Side-chain replacements in a minibinder against ribosomal protein eS19

The target was small ribosomal subunit protein eS19 from Candidatus Altarchaeales.

Target sequence: MATPYEVKPEKFIPEVADDLKNNIKLKKPDWTSFIKTGAHKERQPDDENWWWMRSASILRQIYMKGPVGVQRLRGVYGGRKNKGVKPEKAYKGGGKIIRVILQEFDNIGFTEKADKGRRVTPKGQAYMDTIALRILKETG

Starting binder sequence: GKLTIEELLAIAADILEEYVKKYGIDEDKVTDLVFLGFIYAMAKFGYMKNTDLEKVKKKMKKAIKKLTKEEIKYFLKIYKRFLYIIKNN

The two are predicted to dock like this:
């Protein structure tokens, strides 16, 4: 039996992201579709899948470290220091984005609320294990 | 170094949470407008190439019609902060 623990994140997360997008069709806010390449200057983010990649990453975190809450997940995805705008500490993680994603995982039955955040359900565990097995069979 | 689009998006989300907590704004009512505003502000400084900005603006106008004058005031304050942060990125 294969699990996400047996697959490197850099292989596993993109595969889950593709499946969430194309097979599961996890619901996402309409505004996320407007985030496109076209960076200022010559930088171009080419990640049209950024929402799906973040969703896959969050689900993996909950699988491996659950129960886990939004505040802990903000620490995982927390970013650079806020520069030049506020005297406050650096902003963390975009908690609203995390909460939107978790609500959709709850809605499709992959996660459920626990005393301390969320944990993966048996359905979500089976889903993630199936994708891990697919990857291991394809790579030998 | 400069913040990525994803990091700027996270900052936008944190600013929204700050205003919701401070002023008791109805978060569900304003969230889409705030993120559409972030996208529109990003486009002003050369980000978001190939996005349909007319559609973004249309959706923003529709969302604004559902807001009170007070909510619009807070959105405009949030939007001005987005412009400042993005300009100085």
């Amino acid at each position: 039996m294969a699990t996400p623990y047996e697959v490197k994140p850099e292989k596993f997360i993109p595969e889950v992201a593709d499946d969430l997008k194309n097979n599961i069709k996890l619901k996402k806010p309409d505004w996320t579709s407007f985030i496109k390449t076209g960076a200022h200057k010559e930088r171009q983010p080419d990640d049209e899948n950024w929402w799906w990649m973040r969703s896959a990453s969050i689900l993996r975190q909950i699988y491996m470290k659950g129960p886990v809450g939004v505040q802990r997940l903000r620490g995982v995805y927390g970013g650079r220091k806020n520069k030049g705008v506020k005297p406050e500490k650096a902003y963390k993680g975009g908690g609203k984005i995390i909460r939107v994603i978790l609500q959709e995982f709850d809605n499709i039955g992959f996660t459920e609320k626990a005393d301390k955040g969320r944990r993966v359900t048996p359905k979500g565990q089976a889903y993630m294990d199936t994708i891990a097995l697919r990857i291991l069979k394809e790579t030998g | 170094g400069k913040l990525t689009i994803e990091e700027l998006l996270a900052i936008a989300a944190d600013i929204l949470e700050e205003y919701v907590k401070k002023y008791g704004i109805d978060e569900d009512k304003v969230t889409d407008l705030v993120f559409l505003g972030f996208i529109y502000a990003m486009a002003k400084f050369g980000y978001m190439k190939n996005t349909d900005l007319e559609k973004v603006k249309k959706k923003m106008k529709k969302a604004i019609k559902k807001l009170t004058k007070e909510e619009i005031k807070y959105f405009l304050k949030i939007y001005k902060r987005f412009l400042y942060i993005i300009k100085n990125n």

Every structure described here, and every gain, loss or lack of change, was a computational estimate rather than a measurement.

Trial 1. With D14→E, G46→Y and N50→E, the binder was predicted to bind far worse than the starting design. Binder D14, in helix 1, had formed a salt bridge with target R74 and a hydrogen bond to the backbone of target K92, while loop residues G46 and N50 had made little or no contact. The variant could not be placed reliably. Glutamate kept the charge but may have been too long for that site, although the loop replacements could also have been responsible.

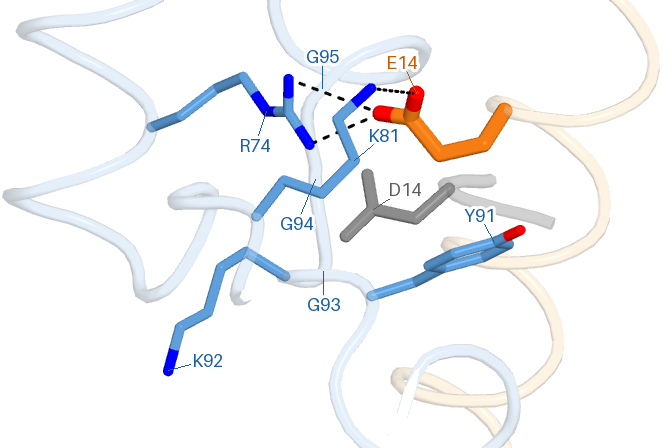
Binder D14→E near target R74 and K92, with the old side chain gray, the new one orange and target residues blue. These views use one predicted model apiece and draw its polar contacts as dashes; the text goes by what most predictions agree on, which may be fewer bonds.

Trial 2. The replacements I5→L, E7→S and E17→K were predicted to diminish binding greatly. Of these binder positions, only E17 had been firmly engaged, through salt bridges with target R74 and R99. No dependable complex emerged, but repulsion between the new lysine and those arginines was a plausible cause.

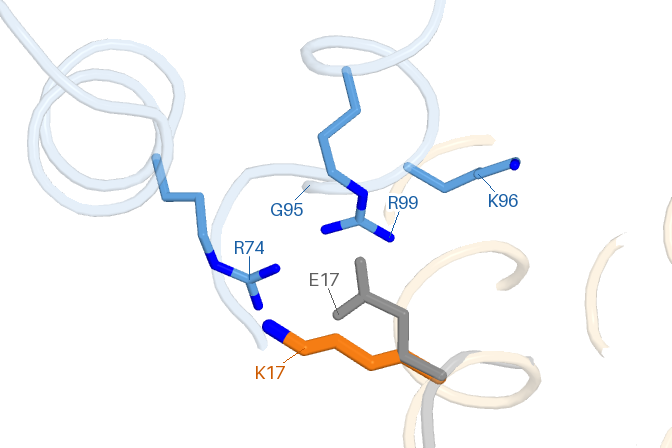
Binder E17→K, overlaid on the earlier design's pose, with target R74, K96 and R99.

Trial 3. After G46→Y, T51→V and K55→W, predicted binding was much weaker. Binder T51, in a loop, had hydrogen-bonded to the backbone of target F34, and binder K55 had rested against the same residue from helix 3. Valine's lack of a hydroxyl or tryptophan's bulk might have disturbed this patch, though the variant's placement was too uncertain to tell. The starting design remained the current lead.

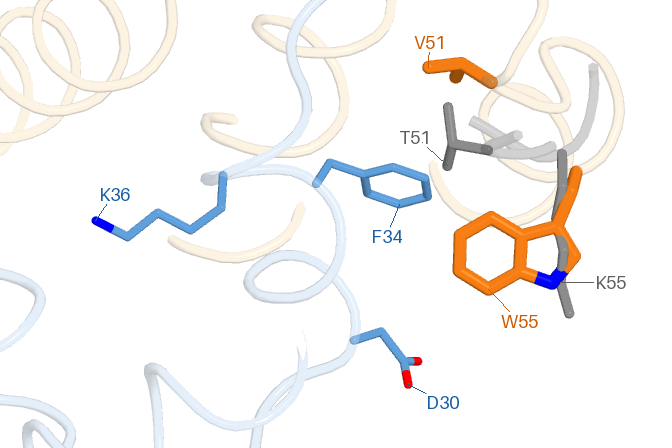
Binder T51→V and K55→W with target D30, F34 and K36.

Trial 4. Together, A13→Q, D14→N and N50→G were predicted to boost binding. In helix 1, binder Q13 kept alanine's contacts with target G94 and I97 and added hydrogen bonds to the backbone of target K96 and I97. Binder N14 traded the salt bridge with target R74 for a hydrogen bond and still held the backbone of target K92, while position 50 stayed peripheral. The binder shifted: its F35 reached target K96 and I97, its L9 left target W31 and I97, and its E17 lost target R99. The glutamine amide's reach to the backbone was a likely source of the gain, but was not tested alone. All three replacements were carried into the current lead.

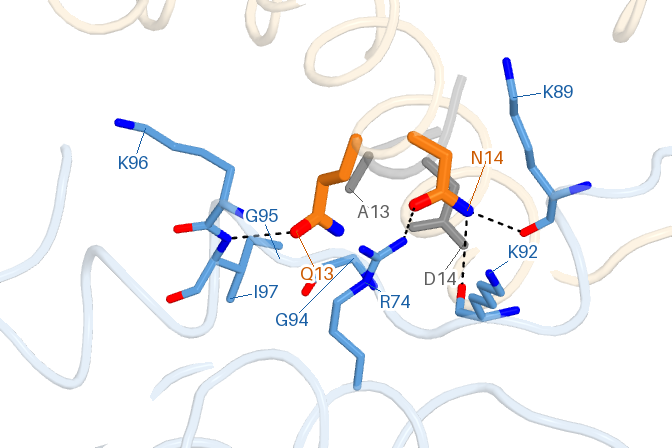
Binder D14→N and A13→Q with target R74, K92, G94, K96 and I97.

Trial 5. A10→L and I11→L left predicted binding about the same. Binder L10 touched target G78 as well as G93, and position 11 had no lasting contact before or after. Binder L9 regained target I97, but binder F35 lost it, and binder T51 lost its hydrogen bond to target F34. These changes may have cancelled out, and neither replacement was kept.

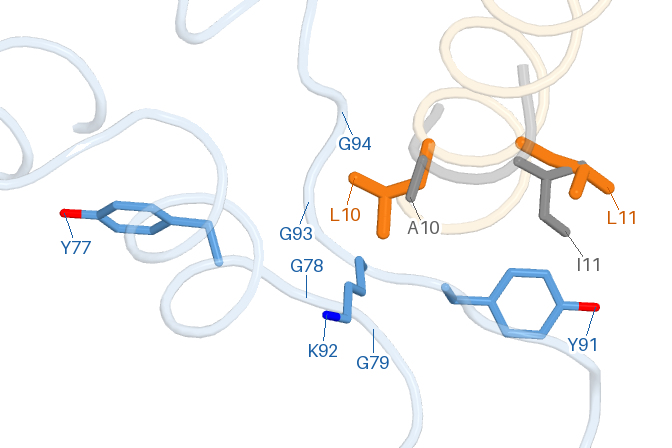
Binder A10→L and I11→L with target G78, Y91 and G93.

Trial 6. A variant carrying Q13→Y, E17→R and E18→Y was predicted to bind far worse than the current lead. It had no well-defined position on the target. Tyrosine probably could not reproduce the hydrogen bonds from binder Q13 to the target backbone, and arginine put a positive charge where binder E17 had paired with target R74. Binder E18 had had no regular partner to lose.

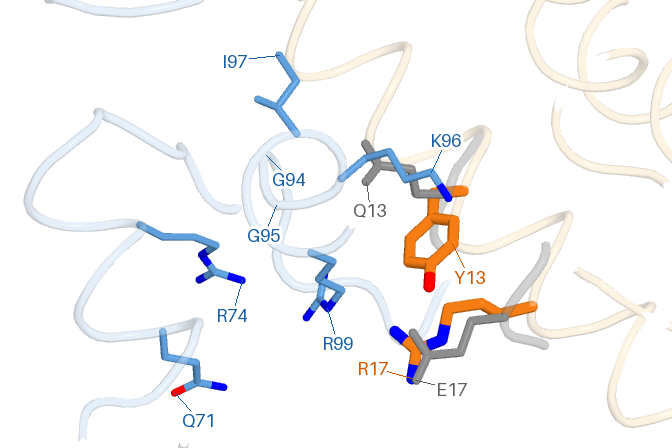
Binder Q13→Y and E17→R with target R74, K96, I97 and R99.

Trial 7. Predicted binding was stronger with A10→S and L36→Y. Binder S10 lay against target G93, as alanine had, and binder Y36 in helix 2 met target W31 and F34, as leucine had. An aromatic ring may have suited those aromatic neighbours, but the unchanged contacts did not explain the gain. This variant became the current lead.

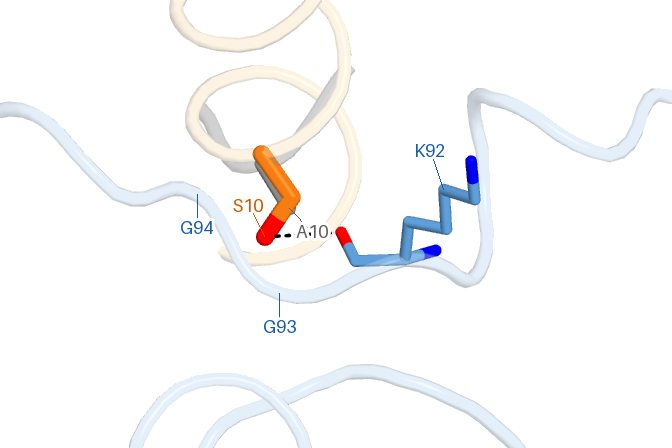
Binder A10→S with target K92, G93 and G94.

Trial 8. The combination of L3→V, F35→L and M48→H was predicted to diminish binding sharply. Binder F35 had spanned target W31, K96 and I97 from helix 2, binder M48 had leaned on target I35 from a loop, and binder L3 had made no consistent contact. A smaller side chain at 35 or a more polar one at 48 could have weakened the hydrophobic packing, but there was no trustworthy complex to inspect.

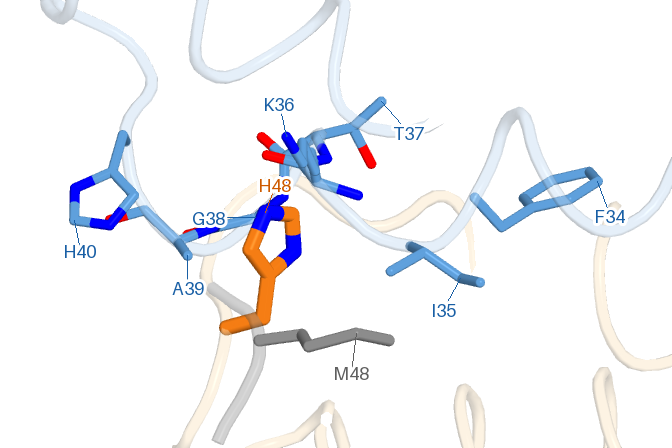
Binder M48→H, superimposed on the earlier design's pose, with target F34, I35 and K36.

Trial 9. Q13→D, F35→L and K49→Y made predicted binding far weaker. The binder's placement became uncertain. Aspartate, shorter than glutamine and lacking its amide donor, was unlikely to preserve the hydrogen bonding to the backbone of target K96 and I97. The ring of binder F35, which had touched those same residues, was also gone. Binder K49 had only grazed target A39.

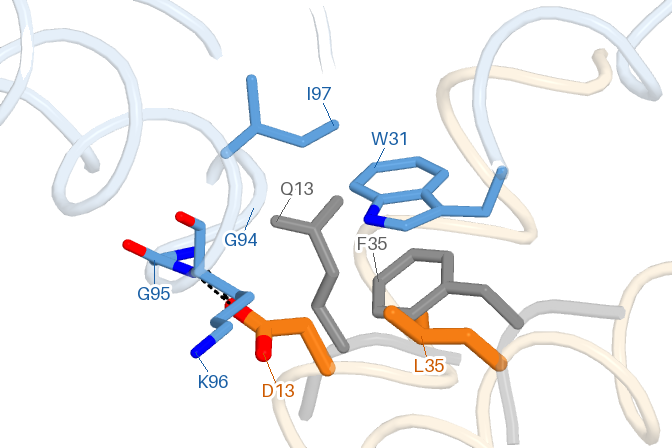
Binder Q13→D and F35→L with target W31, G94, K96 and I97.

Trial 10. With L3→K, I5→R and I39→A, the design was predicted to bind about as well as the current lead. Binder I5 had only brushed target I35, whereas R5 hydrogen-bonded to the backbone of target K36 and formed a salt bridge with target D47. Binder A39 kept target F34 but gave up target W31 and I35, and binder K3 found no partner. Elsewhere, binder F35 gained target I35 and binder N14 lost its bond to target K92. New polar contacts may have offset the lost packing, and the replacements were not retained.

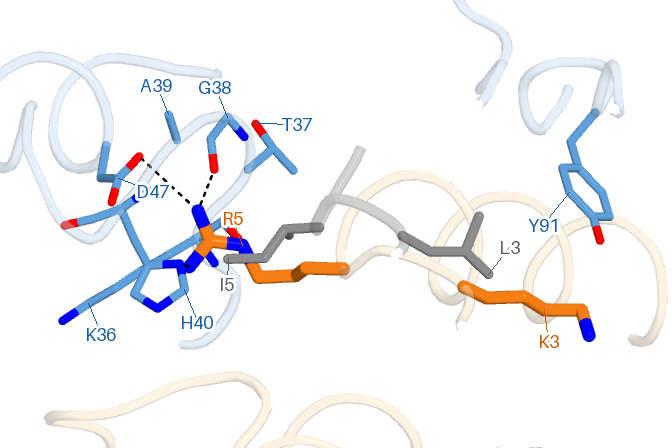
Binder I5→R and L3→K with target K36, D47 and Y91.

Trial 11. A large drop in predicted binding followed E7→R, L16→I and K55→S. Binder E7 had been at the fringe of target R80 and Y91, binder L16 had skimmed target K96, and binder K55 had lain against target F34. No reliable arrangement was found for the variant. Arginine may have been repelled by target R80, and serine may have been too short to cover target F34.

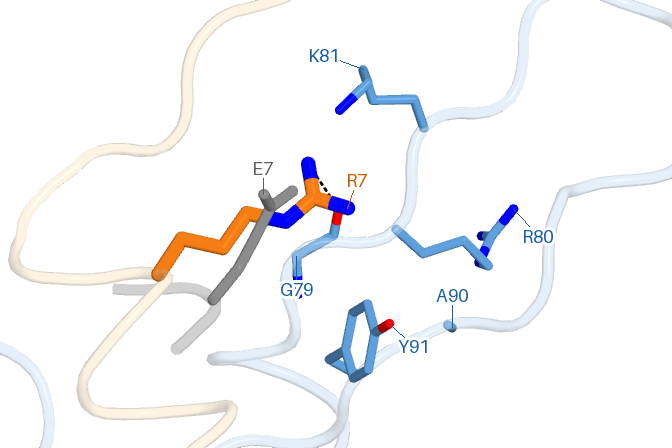
Binder E7→R with target R80, K81 and Y91.

Trial 12. The design with L9→F and K49→R was predicted to bind worse. Binder F9 contacted target I35 just as leucine had, and position 49 exchanged a glancing contact with target A39 for one with target K36. The contacts offered no clear explanation, although the rigid ring may have fitted less comfortably.

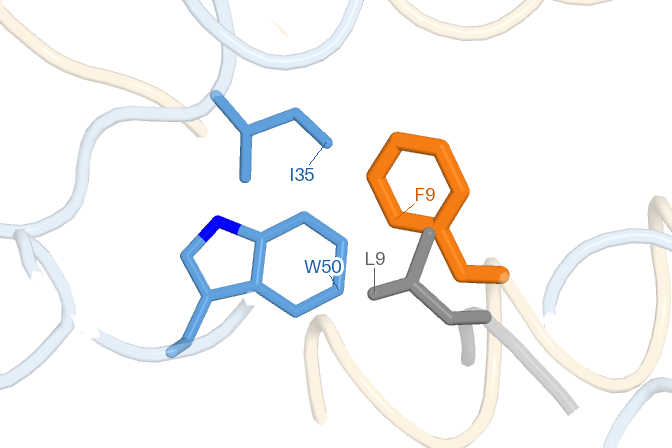
Binder L9→F with target I35 and W50.

Trial 13. Predicted binding was much weaker after L9→I, S10→Y and F35→L. Binder L9 had touched target I35 and binder S10 had sat against target G93, but their successors' contacts could not be established. Tyrosine might have crowded the target's glycine-rich loop. F35→L had again accompanied a large loss, which cast suspicion on it without isolating it.

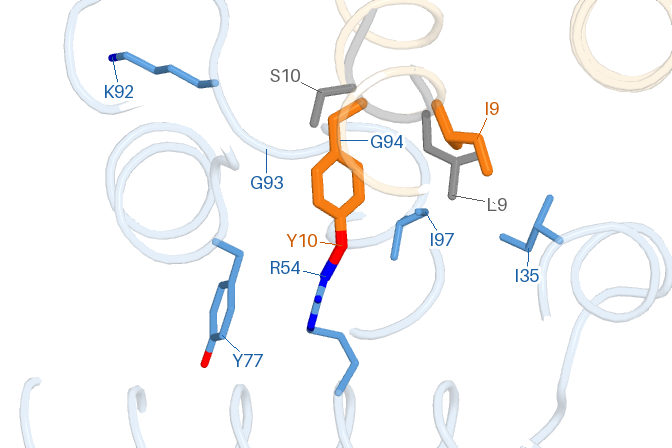
Binder S10→Y and L9→I with target I35, Y77, G93 and I97.

Trial 14. S10→I, Q13→D and I39→L were predicted to diminish binding severely. No convincing complex formed, even with binder F35 intact. Losing the hydrogen bonds from binder Q13 to the target backbone was again a reasonable explanation. A branched residue beside target G93, or altered packing against target W31, F34 and I35, could have contributed.

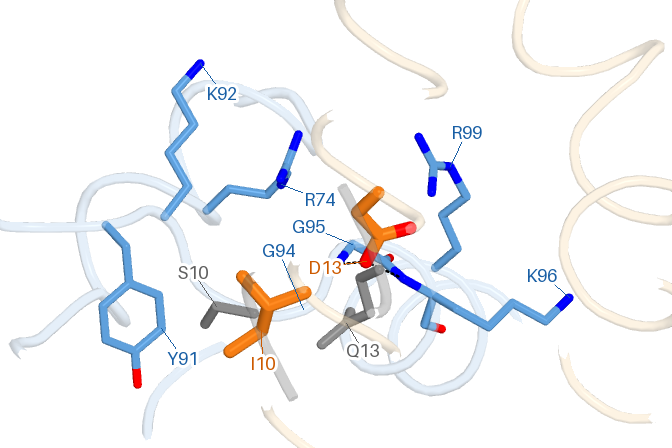
Binder Q13→D and S10→I with target R74, K92, G94 and K96.

Trial 15. Given Q13→D, N14→D and F35→L, the binder was predicted to bind far worse. Its position on the target was unresolved. Aspartate at 14 had paired with target R74 in the starting design, so the other replacements, both facing target K96 and I97, seemed likelier causes. Extra negative charge near this basic surface was evidently not enough to compensate.

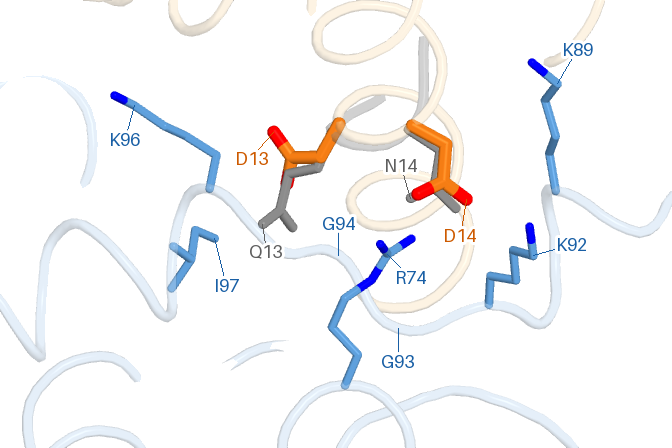
Binder Q13→D and N14→D, overlaid on the earlier design's pose, with target R74, K92, K96 and I97.

Trial 16. S10→Q and K49→I gave weaker predicted binding. Binder Q10 stayed against target G93 and added hydrogen bonds to the backbone of target Y77 and G79, while binder I49 settled onto target A39. However, binder D32 lost its hydrogen bond to target W31. That loss may have outweighed the additions, but the contacts alone did not settle the matter. The design from trial 7 remained the current lead.

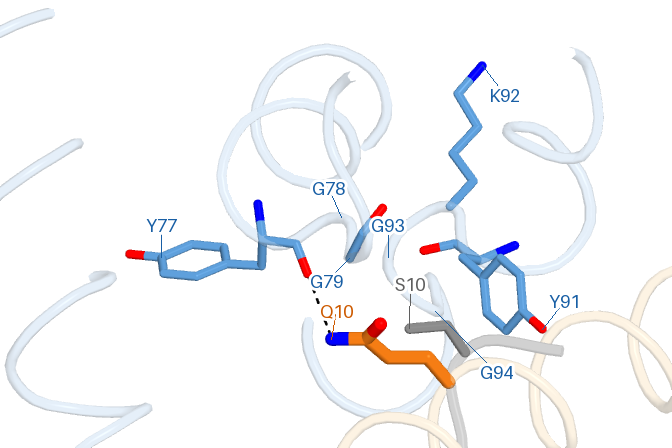
Binder S10→Q with target Y77, G79 and G93.

Trial 17. With I5→V, I11→V and K55→E, the design was predicted to bind better. Binder V5 rested on target T37, where isoleucine had only grazed target I35, and position 11 moved from target A90 to Y91. Binder E55 kept the contact with target F34. The binder's N-terminus also engaged, with the backbone of G1 and K2 hydrogen-bonding to target R80 and binder L3 meeting target Y91. The smaller valines may have let this end of helix 1 sit closer, and glutamate may have suited the target's positive charge. All three replacements entered the current lead.

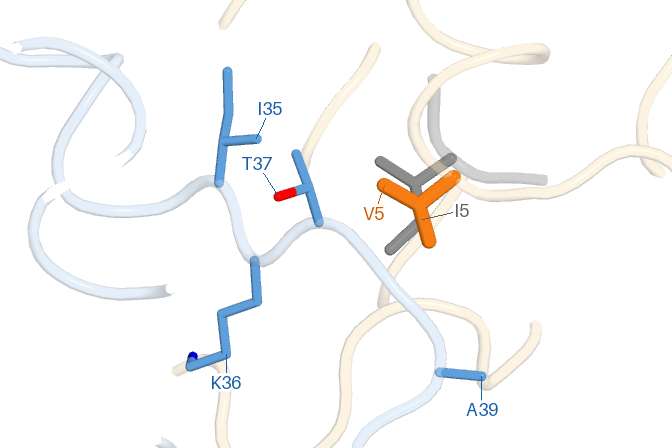
Binder I5→V with target I35, K36 and T37.

Trial 18. V11→I, Y36→A and G50→D were predicted to diminish binding greatly. Binder Y36 had nestled against target W31 and F34 and, in the current lead, had hydrogen-bonded to the backbone of that tryptophan. The variant could not be positioned with confidence. Removing the ring was the most plausible cause, since isoleucine at 11 had been tolerated earlier and binder G50 had scarcely reached target K36, although losing a flexible loop glycine could also have mattered.

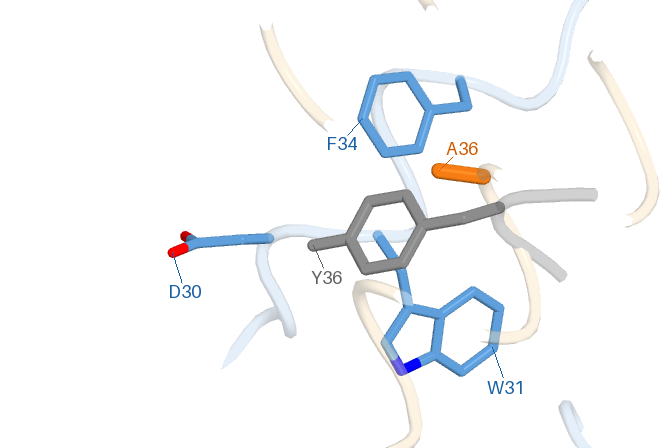
Binder Y36→A with target D30, W31 and F34.

The best design overall came from trial 17 and was predicted to bind far better than the start, with a confidently modelled interface. It carried I5→V, A10→S, I11→V, A13→Q, D14→N, L36→Y, N50→G and K55→E.

Final binder sequence: GKLTVEELLSVAQNILEEYVKKYGIDEDKVTDLVFYGFIYAMAKFGYMKGTDLEEVKKKMKKAIKKLTKEEIKYFLKIYKRFLYIIKNN

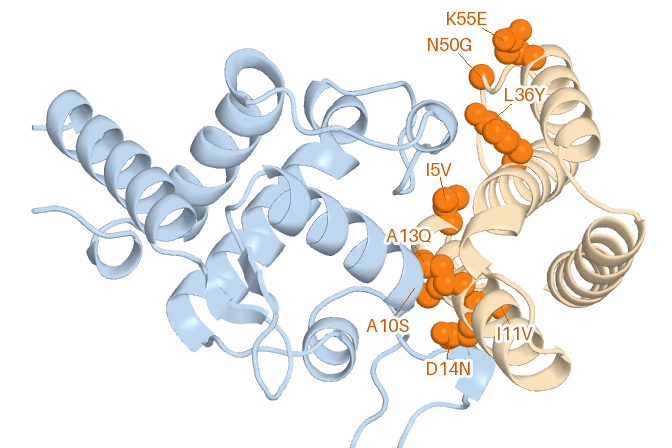
The whole final complex, with the target pale blue, the binder pale orange and side chains that differ from the start as orange spheres.

Against this target, the predictions favored neutral hydrogen-bonding side chains along the target backbone from K92 to I97: serine at binder position 10, glutamine at 13 and asparagine at 14. Around them they favored acidic residues, with binder E6 facing target R54, E7 facing target R80, E17 facing target R74, and E27 and D28 at the target's K96 and R99 patch. The hydrophobic surface of target W31, F34, I35 and I97 was best served by aromatic residues at binder positions 35 and 36, supported by binder L9, I39 and M48. Compact valines at 5 and 11 and glutamate at 55 were favored as a group.

The predictions disfavored variants with positive charge at binder position 7 or 17, aspartate or tyrosine at 13, or no ring at 35 or 36. Larger residues at 10 accompanied no change at best, and added contacts did not always mean stronger predicted binding. Because every trial combined replacements, each of these single-position preferences remained an inference.